Researcher: The target is endoribonuclease YbeY from Eubacteriales.

Target sequence: MSVFIEKVVDDVLDFDYEKIIHKVIKESLEVEEIRQPVEVSVVLTNNDEIQCLNKDYRGKDMPTDVLSFPIMDSGEIGDIKTIEEHLSADINGQVQELLLGDIVISIDKLKEQAHTYGHSIERELGFLVAHSMLHLFGYDHMEKEEEDAMQLKQNIIMEKVGLYR

Starting minibinder: EERIRIKNPRLLFELLRERRPPASSVEEFARRYDAKKRVLDIVASGGTISIAELRALLDAFGIEGFLDEVVAALRESQ

Modelled complex:
């Protein structure tokens, strides 16, 4: 598992955010039973910077809490295991790292939402990472059934990390 | 124009991953994301890249200074 964490702004997070991110990603992989080694990166930025990305890549000129950038075109619901099996079928005797993609989080939104929801910043960070990992796995919350499945899995991940409520 | 075959894309991915500096802005992030997608396209298309294209990919990750090392590694391991 290769996890790259980059904070590209001077905003302060007064806790071990790298440890939390690493643990949430690990538990997300275990919950989804993904056995193949993966690469994922997490970028911590602010509202102004994420707004530029949101505009450029989503057509929405406004800040958001998180953006997920899957590198494999996995638009299908819960289909990461099918993608994993396809890659494995092409690799006799070699293990290749699965490039999941990138997660971009606004620290401004993180702090605001933690305050608004009455949660620790640590818990809110863990939640955004878990949510984004499910997106990288191919989950989409355009349908109610998939949204319910995502929420259930997010709660399981947060419980395993010890950040559930 | 010299081209390098990408028979084993794993080596290129490992060289990019091991040597990349931290991103200092979202613009650097966006360039790196686009470059990663391009690497996957090259692999899917049969895996040949020009020196100019390889230089551009390394520049997106801020490691253009390792071009000669990357070229040598790709030629030796493939």

Modeller: All structures and binding effects here are computed, not measured.

Researcher: What does D34N do, in the binder's second helix?

Modeller: D34 has no reliable contacts, because the starting design has no convincing placement on the target. Predicted affinity is essentially unchanged. N34 hydrogen-bonds to target Y57, but to no evident benefit, so the starting design remains the template.

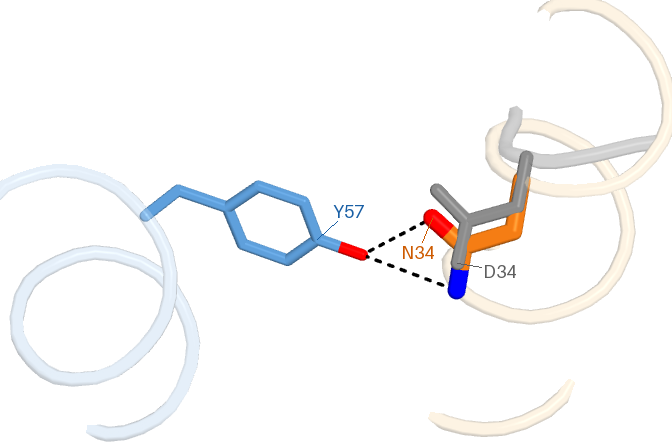
D34N beside target Y57, with the old side chain gray, the new one orange and target residues blue. Here and below, any dashes link polar atoms that lie close in one sampled model; a bond that most other predictions lack is treated as absent in the text.

Researcher: And E76A, in the fourth helix?

Modeller: E76 likewise has no defined partner. The variant is superior by the score and becomes the template. The binder now has a credible pose, yet A76 makes no lasting contact with the target. Removing a negative charge may help against an acidic protein, but the contacts don't explain the gain.

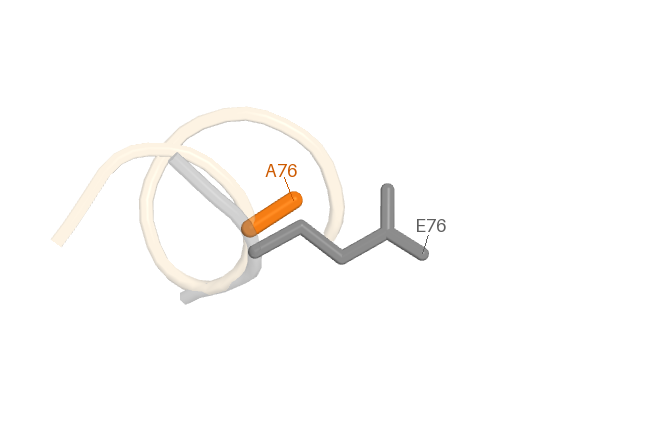
E76A, with the old binder overlaid on the new pose and no target residue near enough to draw.

Researcher: What about R10M+V26L?

Modeller: R10, in the first helix, lies against target Q96 and E97 and hydrogen-bonds to the E97 backbone. V26, in the second, rests on target T45, E49 and L53. Predicted affinity falls, and the pose becomes uncertain. Methionine cannot donate arginine's hydrogen bond, and leucine may crowd the valine's site, but either mutation could be responsible.

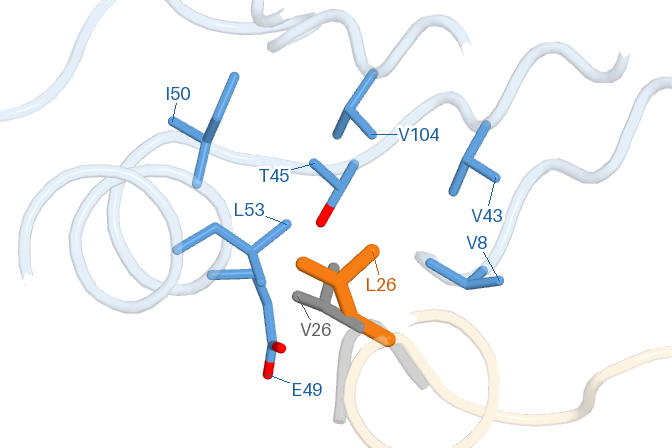
V26L among target V8, V43, T45, E49, I50, L53 and V104.

Researcher: How does F29L fare?

Modeller: F29 extends from the second helix into a mostly hydrophobic patch formed by target V43, L53, F69, D102 and V104. The variant is inferior by the score, with no dependable pose. Leucine is also hydrophobic, but probably cannot fill the space as the broad ring does.

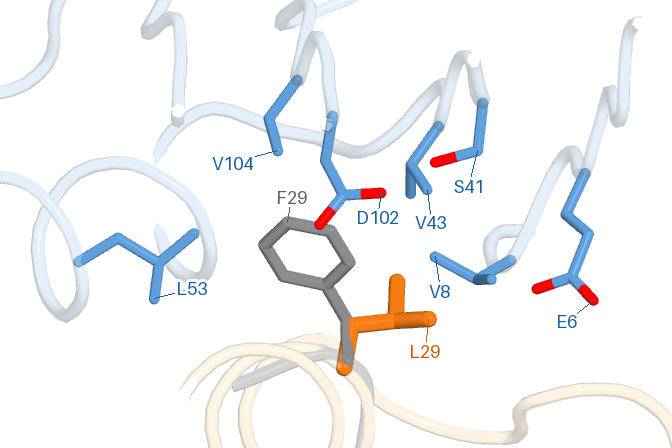
F29L with target E6, V8, S41, V43, L53, D102 and V104.

Researcher: And F29G, at the same position?

Modeller: This removes the side chain from that patch altogether. Predicted affinity falls here too, and the binder again lacks a clear placement. Glycine can also loosen a helix, but the simplest reading of both variants is that the site needs phenylalanine's bulk and shape.

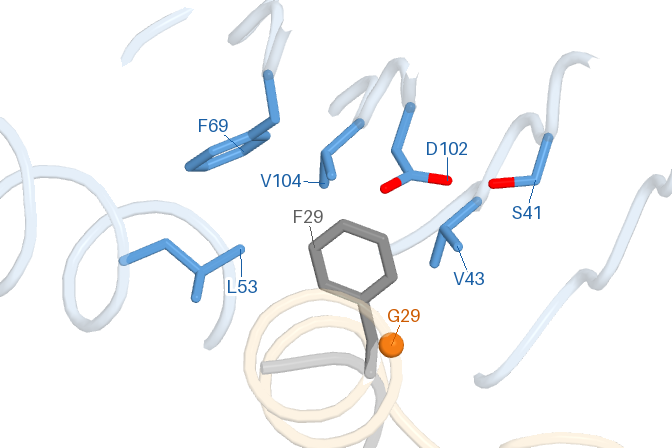
F29G overlaid on the template's pose, with target S41, V43, L53, F69, D102 and V104.

Researcher: What happens with E14R+A23S?

Modeller: E14, in the first helix, has no stable target contact. A23, in the following loop, hydrogen-bonds through its backbone to target E6. Predicted affinity rises sharply, making this the template. R14 forms a salt bridge with target D90, while S23 keeps the backbone bond and adds a side-chain bond to E6.

The surroundings shift too. Binder P9 and R10 settle on target M72, and R10 trades its packing on Q96 and E97 for a salt bridge with target D73. Binder K36 loses its bridge to target D102. Both new side chains plausibly suit acidic neighbours, but their contributions cannot be separated.

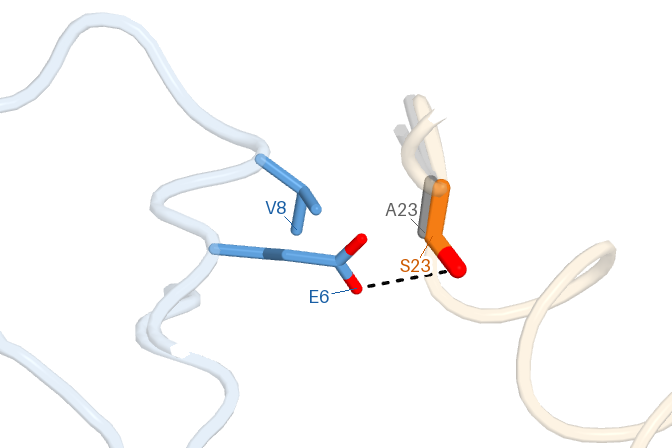
A23S near target E6 and V8.

Researcher: What does P9M give?

Modeller: P9 sits early in the first helix, against target M72. By the score the variant is far inferior, and no trustworthy pose remains. Proline's compact, rigid ring may both shape the start of the helix and fit M72 in a way that a long, flexible chain cannot.

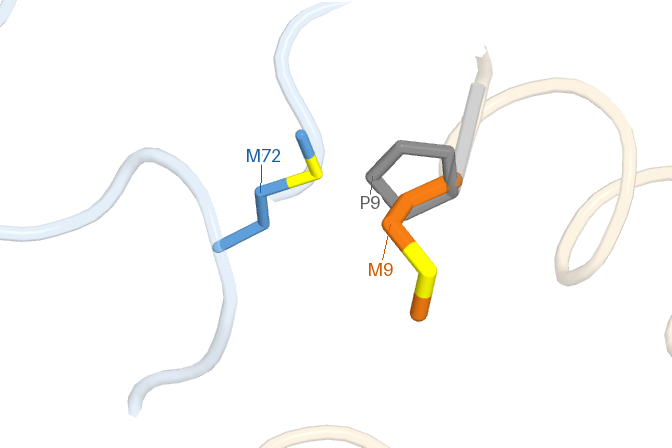
P9M overlaid on the template's pose beside target M72.

Researcher: And S25N+Y33R?

Modeller: S25, in the loop, only grazes target V8. Y33, in the second helix, nestles against target Y57, F69 and I71 and hydrogen-bonds to the backbone of P70. Predicted affinity falls steeply, and the placement becomes unreliable. Putting a charge where an aromatic ring meets hydrophobic residues is a likely cause, though S25N may contribute.

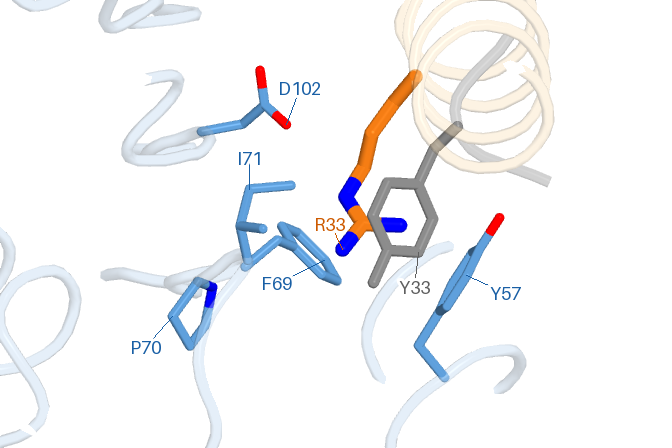
Y33R with target Y57, F69, P70, I71 and D102.

Researcher: What about P22G, in that loop?

Modeller: P22 just brushes target E6. The variant comes out inferior by the score. G22 makes the same marginal contact, so the interface offers no clear explanation. Proline may hold the loop in shape for the neighbouring bond to E6, whereas glycine lets it move.

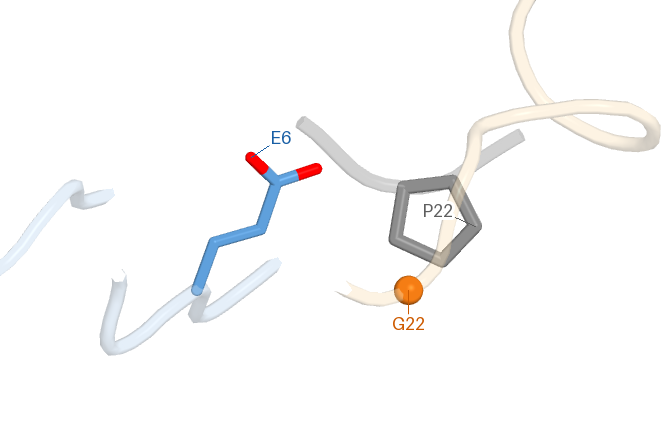
P22G beside target E6.

Researcher: How does L40V turn out?

Modeller: L40, further along the second helix, leans on target I71 and M72. Predicted affinity falls. V40 still touches both, but binder P9 and R10 leave M72, and R10 loses its bridge to D73. R10 returns to target Q96, and binder R20 gains packing on target F4 and a salt bridge with E6, apparently without compensating. The shorter side chain may alter how the first helix is seated.

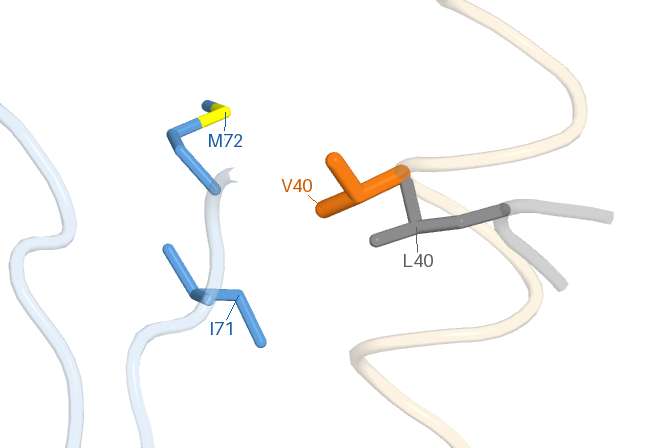
L40V against target I71 and M72.

Researcher: And R10E+S24R?

Modeller: R10 lies on target M72 and L87 and pairs with D73, while S24, in the loop, skims target V8. This variant is much inferior by the score. E10 only brushes the target stretch from Q96 to L99, R24 still hardly meets V8, and binder P9 leaves M72. Binder K36 and K37 gain salt bridges with target D102 and D73, and K37 bonds to the I71 backbone. Reversing the charge beside D73 is the likelier problem, although the pair leaves that unproven.

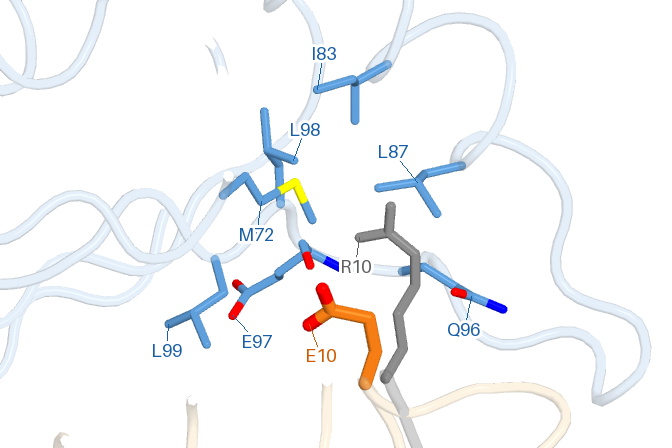
R10E with target M72, I83, L87 and Q96 to L99.

Researcher: What does L40F do?

Modeller: It replaces the same leucine on target I71 and M72. Predicted affinity falls a long way. F40 keeps those partners and reaches target L87, and binder K36 and K37 make the same new bonds as in the previous variant. However, P9 and R10 lose M72, and the bridge from R10 to D73 breaks. Since valine disturbs those contacts too, leucine seems to be the size that lets both helices share M72.

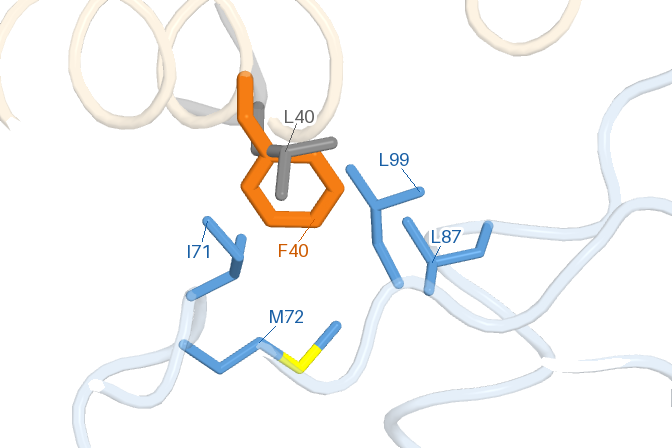
L40F, with the old binder overlaid on the new pose, near target I71, M72, L87 and L99.

Researcher: What about S23I?

Modeller: S23 hydrogen-bonds to target E6 through both its backbone and its side chain. The variant is superior by the score and takes over as the template. I23 retains the backbone bond and packs against target E6, V8 and V43, while binder K36 regains its bridge to D102. Covering those valines is probably worth more than the hydroxyl's bond, for which water can compete.

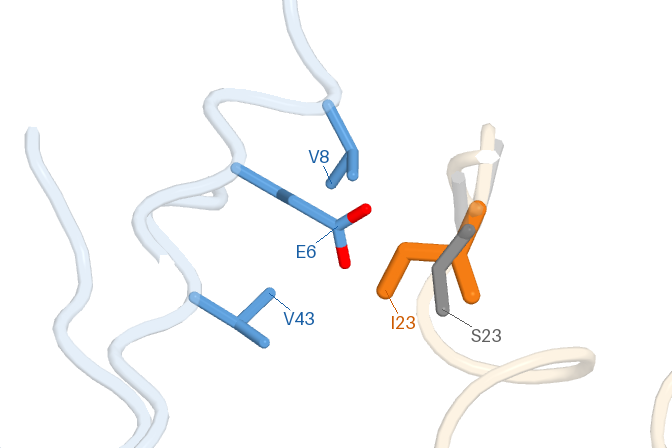
S23I against target E6, V8 and V43.

Researcher: And S25A+I51V?

Modeller: S25 lightly touches target V8 and E49, and I51, in the third helix, has no persistent target contact. Predicted affinity falls heavily, and the pose is no longer well defined. The contacts don't account for this. Either residue might support the binder's own structure, but neither is changed alone.

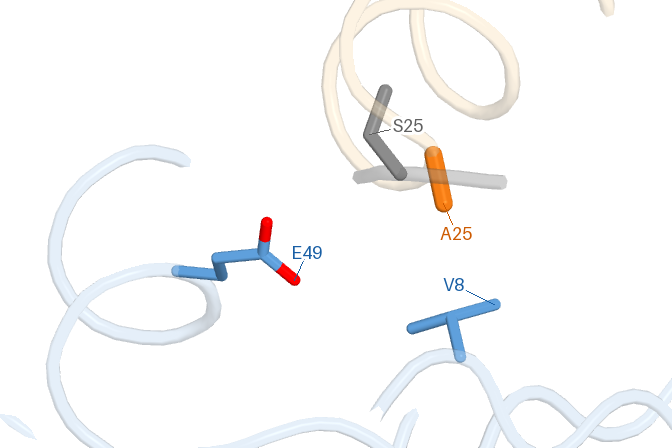
S25A near target V8 and E49.

Researcher: How about A30V?

Modeller: A30, in the second helix, makes only glancing contact with target L53 and Y57. The variant is about level by the score, so the template stays. V30 touches them just as lightly, which suggests the extra bulk adds little. Binder R17 gains a hydrogen bond to target S2 and loses its packing on E39, F29 slips off L53, and K36 loses D102.

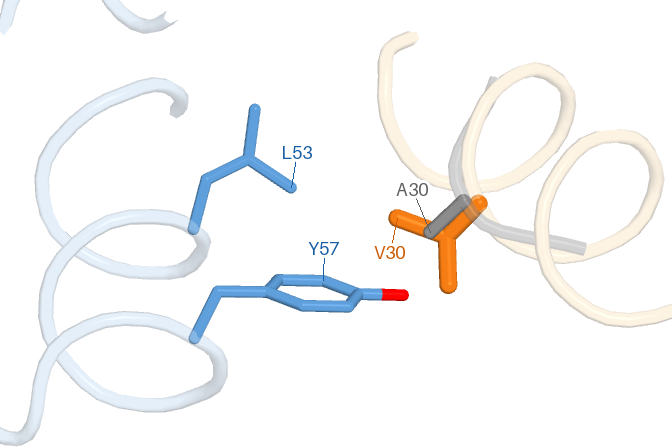
A30V beside target L53 and Y57.

Researcher: Which design is best overall?

Modeller: The one carrying E14R+A23I+E76A, which is far superior to the start by the score and has a confidently predicted interface.

Final sequence: EERIRIKNPRLLFRLLRERRPPISSVEEFARRYDAKKRVLDIVASGGTISIAELRALLDAFGIEGFLDEVVAALRASQ

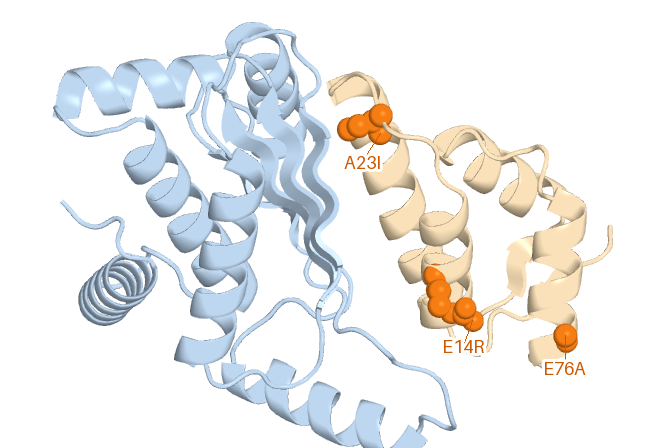
The final complex, with the target pale blue, the binder pale orange and side chains that differ from the start as orange spheres.

Researcher: So what does this target want from a binder?

Modeller: The predictions favor a second helix with well-fitted hydrophobic side chains: V26 on target T45, E49 and L53, F29 on L53, F69 and V104, Y33 on Y57, F69 and I71, and L40 on I71. In the loop, they favor proline at 22 and isoleucine at 23, covering target V8 and V43 while its backbone bonds to E6. In the first helix, P9, R10 and F13 gather on target M72.

Positive side chains meet the surrounding acids: binder R10 pairs with target D73, R17 with E39 and E97, and K36 with D102. That last bridge comes and goes without tracking the outcome. R14 and A76 belong to favorable variants, though neither has a steady contact in the final complex.

The predictions argue against shrinking F29, resizing L40, or replacing P9 or P22. Less certainly, because these mutations come in pairs, they discourage changing R10, S25, V26, Y33 or I51. Added contacts appear to be of little use when the first helix loses its seat on M72.